# A nanobody against Cas2

The target is CRISPR-associated endoribonuclease Cas2 from Ignavibacteria.

Target sequence: MLVVVSYDVSTKTKSGQKRLKKVAETCLNFGIRAQYSVFECIVDPGQWEILKHELLSIYNPEEDNLRFYFLGSNWQNRVENYGVSKNLKADDPFII

Starting nanobody, numbered sequentially: QVQLVESGGGVVQTGDSLMLSCTVSGHDLINVLMGWFRQTPRKQREFVAAIRVTDDKEIYGNSVKGRFTVSRDNAKNMVYLRMNSLKPEDTAVYFCAVHELNSDPSVLVPLKSYWGQGTQVTVSS

The predicted pose of the binder on its target:
């Protein structure tokens, strides 16, 4: 299934910058960084439990917000991407 | 091909300890999570614990944190689950798993997961 992770964090502090870096690194184990604070992850239910657990251990619930959007297994028709691309569509692999 | 074989399951009493082992063959285990899930007959498979092989970071489910320990032996391609202070609620079939992690952050592709056959753990009152 595709899970979109949106992370709202202030980068005005070094602590916030470190948390964003850790969230990005964690999400990139399962997907791509679609925007600066938006990640697209393809996970099965087991991988999702691991990813969720890691993300909840990183964020600061007093300062940050995490949002998860579950687009399901048939997600290709539910994501549209336009403009200068730093994000690849999930069904458009550039793997050799 | 890739095979995962669990051992060490059995019947124990409340408060006992038990260690599960899993041998992995046919995979290089370079950029993976190795870990454990469990299933009861009427619930979805639950995450128990995992270890990331690149930095040995351990990840635990909330229901087992502080009681269970995940570890691995790289030379033997093995992952372990040490279960302490066992409760009747820990009764389940325990599955070994290997999850491939993304090596190229510019490409969004499905990642493979590999599963063992499972080993029964039963905790009596």
């Amino acid at each position: 299934m595709l899970v979109v992770v949106s992370y709202d964090v202030s980068t005005k502090t070094k602590s916030g910058q470190k948390r964003l870096k850790k969230v990005a690194e964690t999400c990139l184990n399962f997907g791509i960084r679609a925007q600066y604070s938006v990640f697209e992850c393809i996970v099965d239910p087991g991988q999702w439990e691991i990813l969720k657990h890691e993300l909840l251990s990183i964020y600061n619930p007093e300062e940050d917000n995490l949002r998860f959007y579950f687009l399901g297994s048939n997600w290709q028709n539910r994501v549209e991407n336009y403009g200068v691309s730093k994000n690849l569509k999930a069904d458009d692999p550039f793997i050799i | 091909q890739v095979q995962l074989v669990e051992s060490g399951g059995g019947v124990v009493q409340t408060g006992d300890s038990l260690m599960l082992s899993c041998t992995v063959s046919g995979h290089d285990l370079i950029n993976v999570l190795m870990g454990w899930f469990r299933q009861t007959p009427r619930k979805q498979r639950e995450f128990v614990a995992a270890i990331r092989v690149t930095d040995d970071k351990e990840i635990y489910g909330n229901s087992v944190k502080g009681r269970f320990t995940v570890s691995r032996d790289n030379a033997k391609n093995m992952v372990y689950l040490r279960m302490n202070s066992l409760k009747p609620e820990d009764t389940a079939v325990y599955f070994c798993a290997v999850h491939e992690l993304n090596s190229d952050p510019s490409v969004l592709v499905p990642l493979k997961s590999y599963w063992g056959q499972g080993t029964q753990v039963t905790v009596s009152s």

All structures and binding outcomes here are computed, not measured.

## CDR1 and CDR3

The first step is L33N+L108G. Binder L33 packs on target F30 and I50, and binder L108 on target I32, E40 and I42. The pair is predicted to make the binder far less sticky, with no reliable pose. Stripping leucines from two largely hydrophobic patches is a plausible cause.

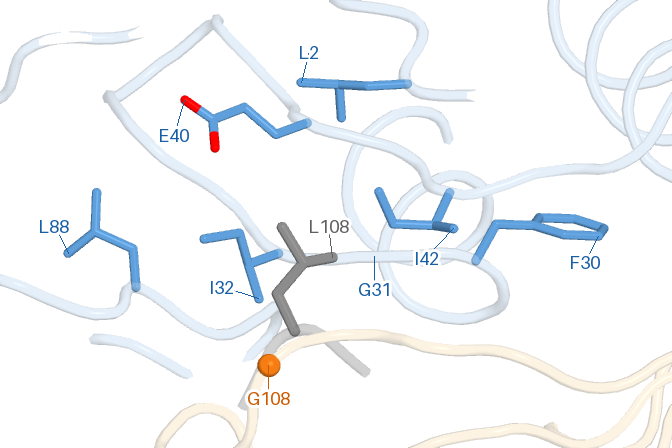
L108G near target I32, E40 and I42, with the old side chain gray, the new orange and target residues blue. Here and below, any dashes link polar atoms that lie close in one sampled model; the discussion ignores those that don't recur across predictions.

L33E+P105Q again replaces the leucine on target F30 and I50, along with a proline resting on target L28. Relative to the working design, still the starting sequence, it is expected to bind much worse. No dependable pose emerges; a carboxylate may sit poorly against these nonpolar residues.

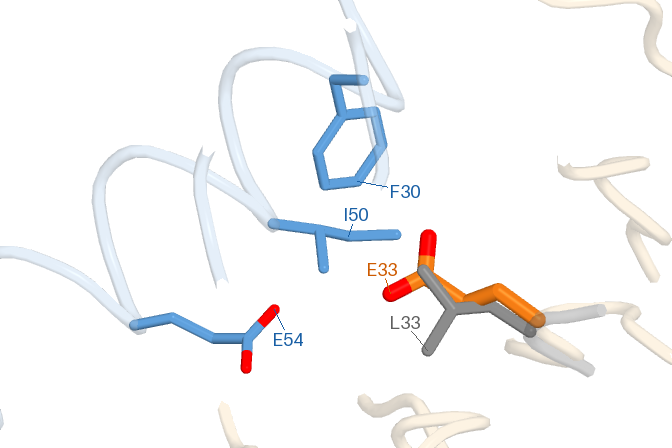
L33E laid onto the earlier design's pose, beside target F30, I50 and E54.

In N102P+V109Q, binder N102 hydrogen-bonds to the backbone of target L28, N29 and G31, while binder V109 only grazes target I42. Predicted binding is far weaker, and placement is uncertain. Proline has neither a side-chain amide nor a backbone NH, so it probably cannot sustain those bonds.

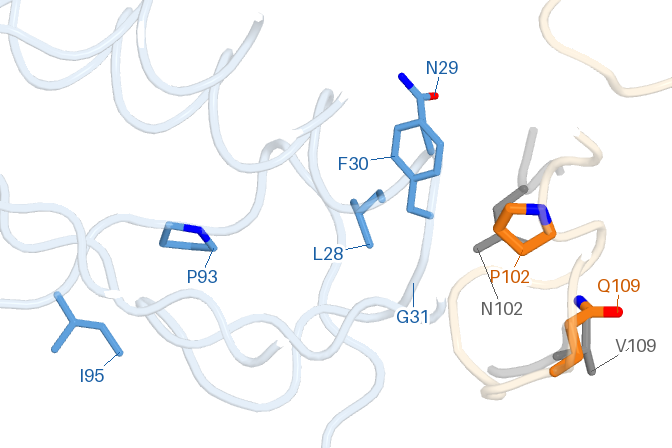
N102P+V109Q with target L28, N29, F30 and G31.

L101A+N102I alters the same asparagine and the binder leucine that packs on target N29 and F30. The modelled variant seems to bind much less strongly than the working design. Its pose is unresolved, perhaps because alanine offers little packing and isoleucine's side chain cannot hydrogen-bond.

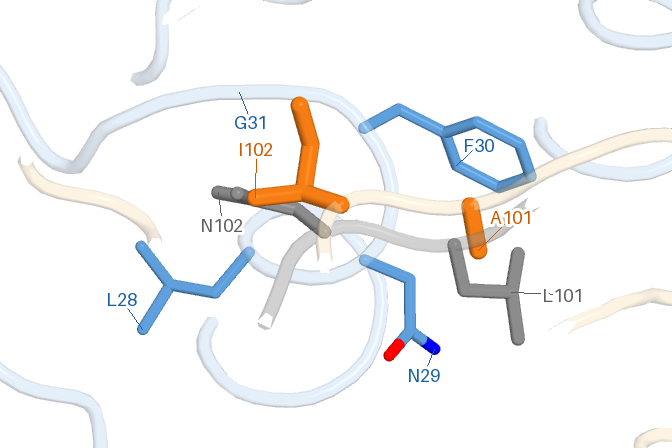
L101A+N102I with target L28 through G31.

## CDR2 and CDR3

I59V shortens a CDR2 residue that packs on target E54. Predicted affinity is roughly retained, and the swap is not kept. Valine contacts target H53 and E54, while binder A50 gains packing on target I50 and binder L111 a backbone hydrogen bond to target Q47. One methylene appears dispensable here.

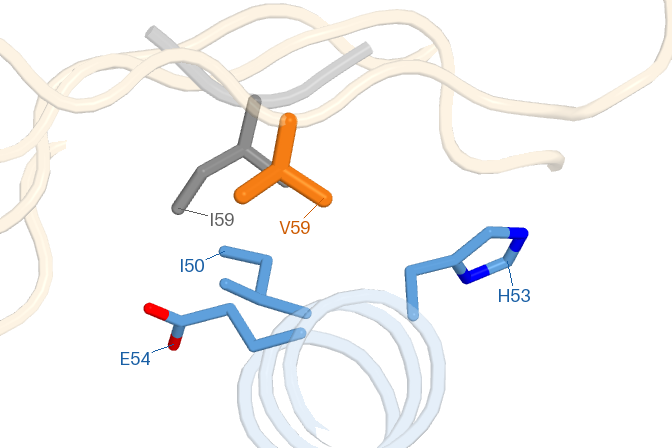
I59V beside target I50, H53 and E54.

N102Y+P110A replaces the asparagine bonded to the target backbone and a proline that brushes target I42. The computed effect is a much less sticky binder, without a credible pose. A bulky ring probably cannot reproduce the amide's close-range bonds, though P110A may contribute.

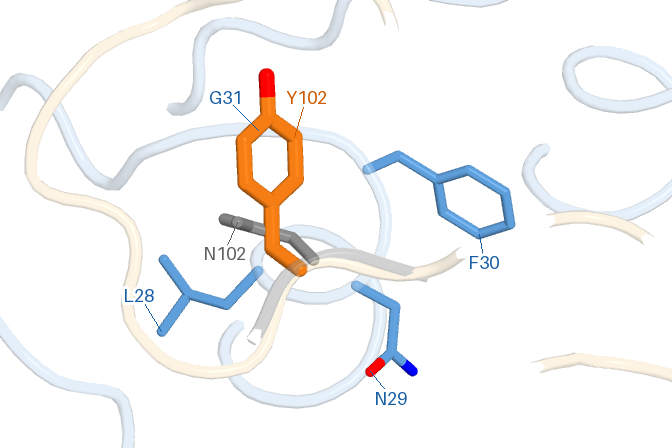
N102Y beside target L28 through G31.

P105D+S113G changes the proline on target L28 and a serine that hydrogen-bonds to target D44 and Q47. It is predicted to bind far worse than the working design and finds no trustworthy pose. Either the lost hydroxyl or a charge beside target L28 could be responsible.

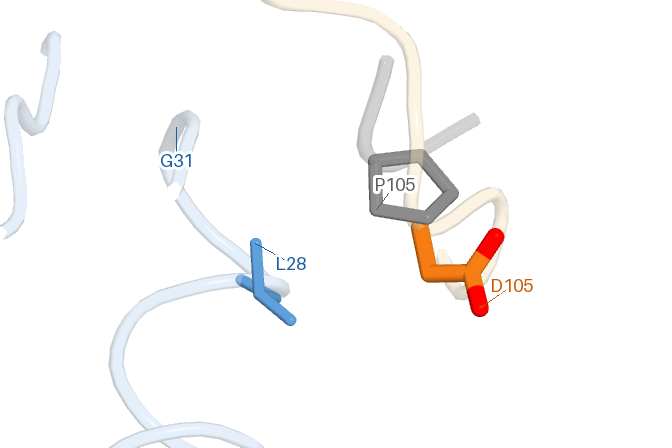
P105D near target L28 and G31.

L108A+S113R replaces the leucine on target I32, E40 and I42 and that same serine. Computed binding is much weaker, with no clear placement. Alanine may underfill its site, and arginine, although opposite in charge to target D44, may be too long for the serine's place.

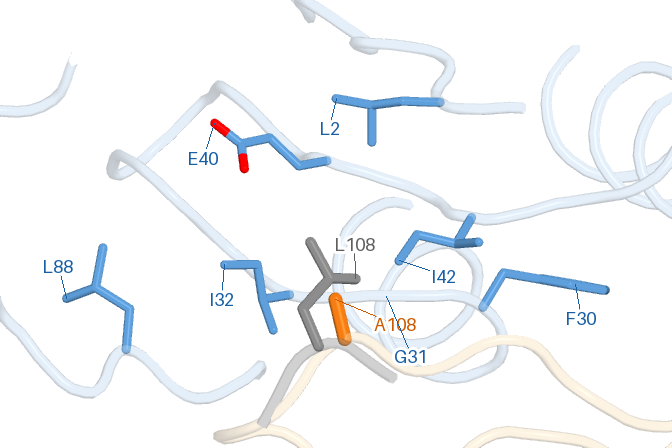
L108A facing target I32, E40 and I42.

P110V acts alone on the proline that brushes target I42. The variant is expected to bind far less strongly than the working design, and has no reliable pose. So marginal a contact does not explain the loss.

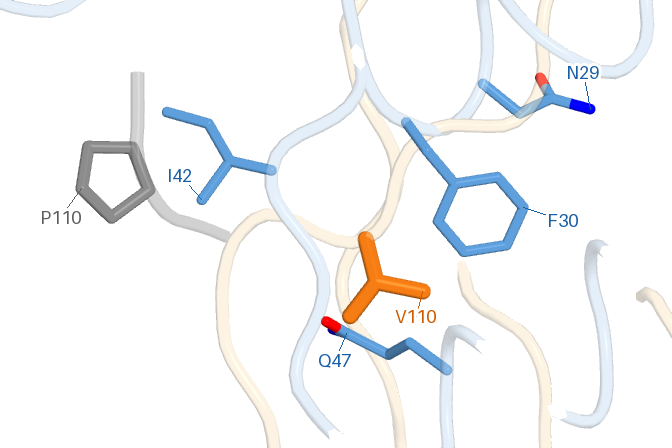
P110V laid onto the earlier design's pose, near target F30, I42 and Q47.

I59F puts a ring where isoleucine packs on target E54. Predicted affinity is greatly diminished, and the complex is poorly defined. Since valine is tolerated, the ring probably crowds this stretch of target helix.

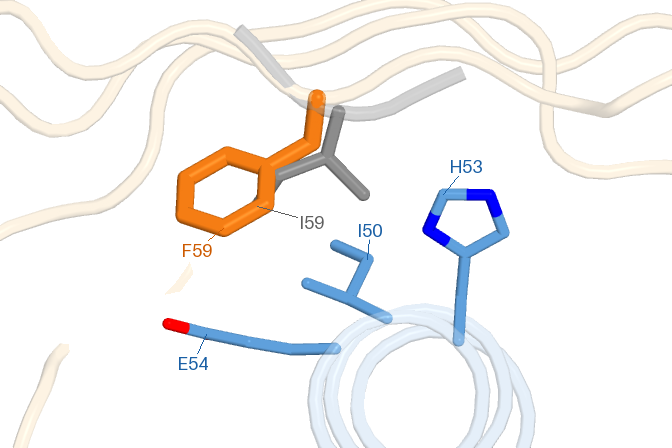
I59F beside target I50, H53 and E54.

## Around target I50 and I42

L33I+P110E changes the leucine on target F30 and I50 and the proline at the edge of target I42. The pair is predicted to make the binder stickier and becomes the working design. Binder I33 keeps only the I50 contact, and binder E110 packs on I42, probably through its methylenes. Neither swap is isolated, but proline is evidently not essential at 110.

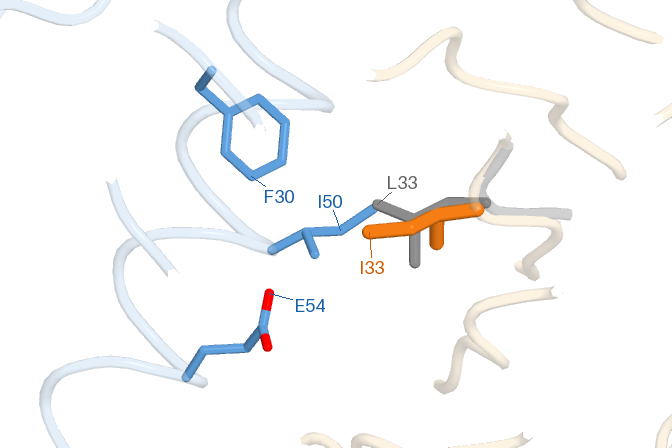
L33I beside target F30, I50 and E54.

Next comes P105S+L108I. Binder P105 now skims target L28, G31, I32 and N87, and binder L108 packs on target E40, I42 and W75. The variant is predicted to bind worse than the working design. Serine packs on L28, while isoleucine meets I32, E40 and I42 but misses W75. That lost reach, or a looser loop, may be the cost.

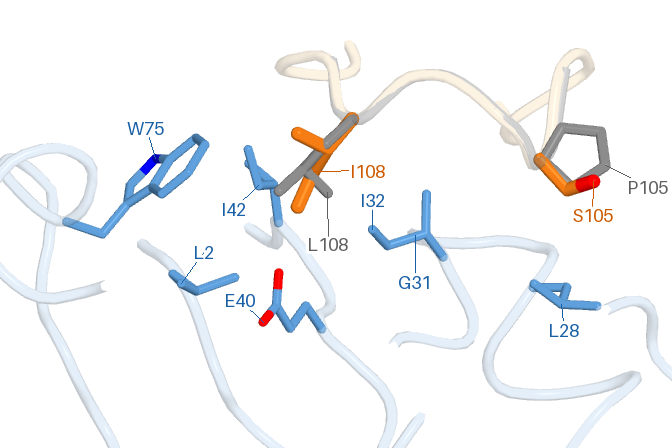
P105S+L108I with target L28, I32, E40, I42 and W75.

H99F replaces a histidine that packs on target G46, Q47 and I50. Predicted binding is stronger, and the swap joins the working design. Phenylalanine keeps all three partners, although binder N102 loses a contact with target F30. A larger, nonpolar ring likely suits this helix surface, where the side-chain-free G46 leaves room.

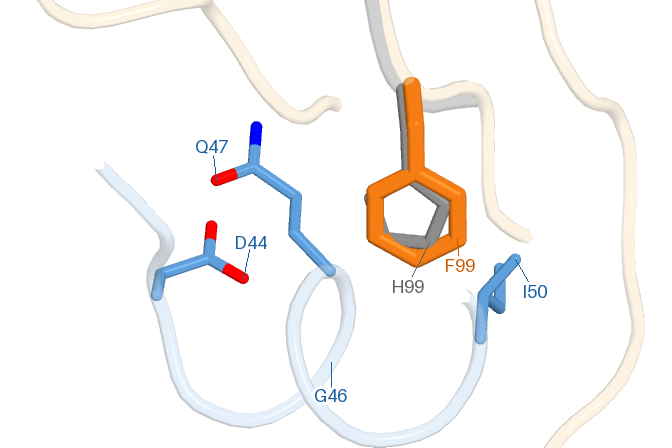
H99F against target D44, G46, Q47 and I50.

V109A trims a valine that only grazes target I42. The modelled variant seems to bind about as strongly as the working design and is not adopted. Alanine grazes I42 too, and binder F37 picks up target E49. Valine's extra methyls apparently add little.

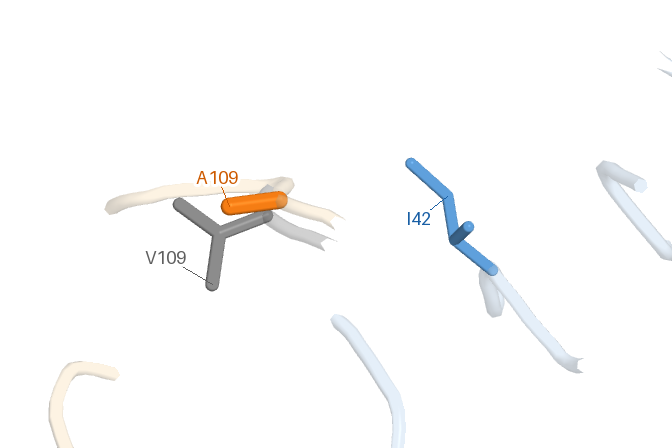
V109A near target I42.

## CDR3 along target L28 to G31

N102R+L108V replaces the asparagine bonded to the backbone of target L28, N29 and G31, and the leucine on target I32, E40, I42 and W75. Predicted affinity falls below the working design's. Arginine keeps the N29 and G31 bonds but not the one to L28. Valine, probably too short, makes no lasting contact, and binder E110 leaves I42, though binder F37 gains target E49.

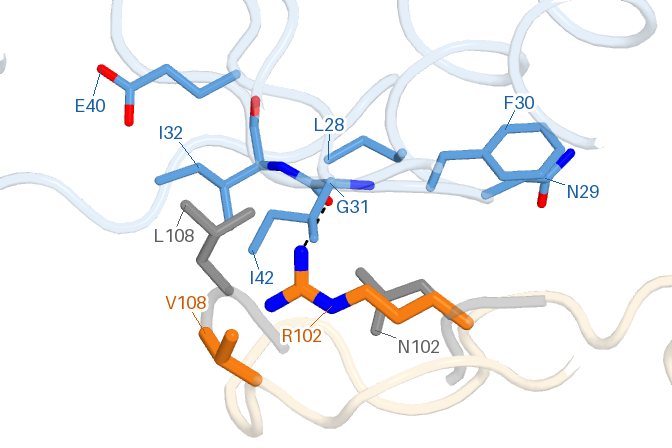
N102R+L108V with target L28 through I32, E40 and I42.

S106P+S113I changes one serine that packs on target N87 and another bonded to target D44 and Q47. The binder is predicted to be about as sticky as before, so neither swap is kept. Proline contacts target L28, and isoleucine packs on D44 and Q47. Binder F47, K57 and L108 also gain contacts with target E49, S57 and C41, respectively, which may offset the lost hydrogen bonds.

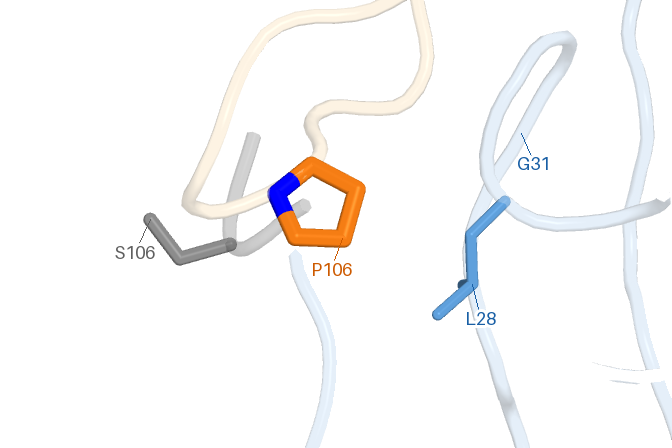
S106P near target L28 and G31, with the old binder laid onto the new pose.

L101R replaces the leucine on target N29 and F30. Relative to the working design, it is expected to bind worse. Arginine hydrogen-bonds to N29 but gives up F30, and binder N102 loses its bond to target L28 and its packing on N29. One new polar contact apparently does not repay the lost hydrophobic cover and the disturbed neighbor.

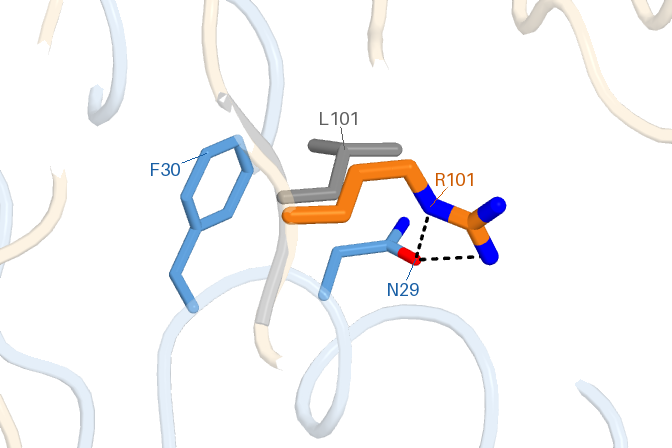
L101R beside target N29 and F30.

## CDR1 and the target helix

In I33M+A50G, binder I33 packs on target I50 and binder A50 lightly touches it. Computed binding is weaker. Methionine still reaches I50 and binder F37 gains target E49, but glycine has no persistent contact. Both swaps add flexibility, which may make this face less well shaped for the helix.

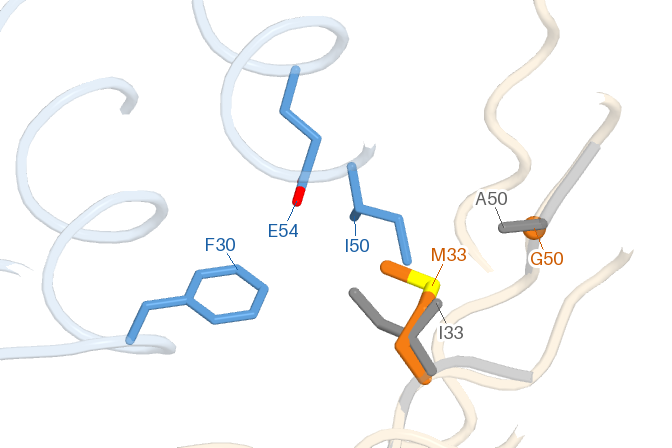
I33M+A50G near target F30, I50 and E54.

I33T+S113T changes the isoleucine on target I50 and the serine bonded to target D44 and Q47. The modelled variant seems to bind more strongly and becomes the working design. Binder T33 only brushes target I50 and E54, while binder T113 keeps both hydrogen bonds. Binder F37 gains target E49, and binder K57 hydrogen-bonds to target S57. A smaller residue at 33 may let the helix settle closer, but the swaps' shares are unknown.

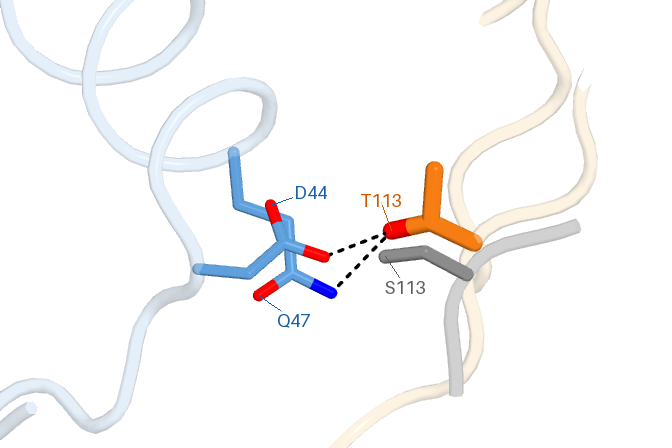
S113T with target D44 and Q47.

## The resulting interface

The best design carries L33T+H99F+P110E+S113T. It is predicted to bind far better than the start, with a confidently modelled interface.

Final sequence: QVQLVESGGGVVQTGDSLMLSCTVSGHDLINVTMGWFRQTPRKQREFVAAIRVTDDKEIYGNSVKGRFTVSRDNAKNMVYLRMNSLKPEDTAVYFCAVFELNSDPSVLVELKTYWGQGTQVTVSS

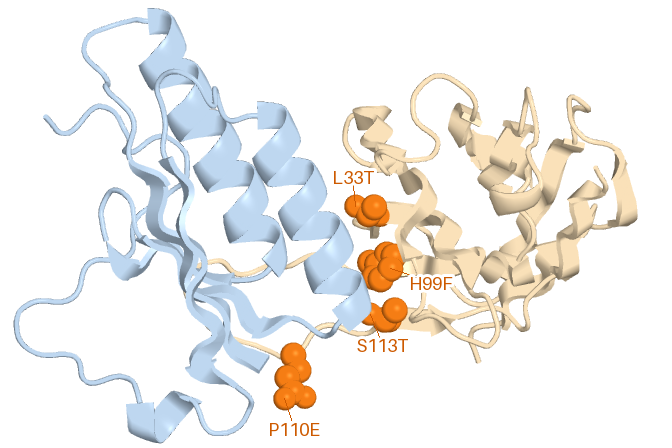
The final complex, with the target pale blue, the binder pale orange and side chains that differ from the start as orange spheres.

Against the target helix spanning G46 to S57, the predictions favor aromatic packing near I50 from binder F37, F47 and F99, with H99F the only gain traced to a single swap. Binder R52 supplies a salt bridge to target E54, and binder K57 a hydrogen bond to target S57. Binder position 59 suits isoleucine or valine, but not phenylalanine. Position 33 fares best with β-branched threonine or isoleucine, though only paired swaps test it.

In CDR3, the predictions favor leucines at 101 and 111 on target F30, asparagine at 102 for the target backbone from L28 to G31, and a full-length leucine at 108 reaching target I32, I42 and W75. Threonine at 113 suits target D44 and Q47, and glutamate at 110 fits beside target I42.

The clearest swaps to avoid are I59F, L101R and P110V, each predicted to weaken binding alone. Every variant replacing binder N102, P105 or L108 also fares worse in the predictions, although always with a second swap present.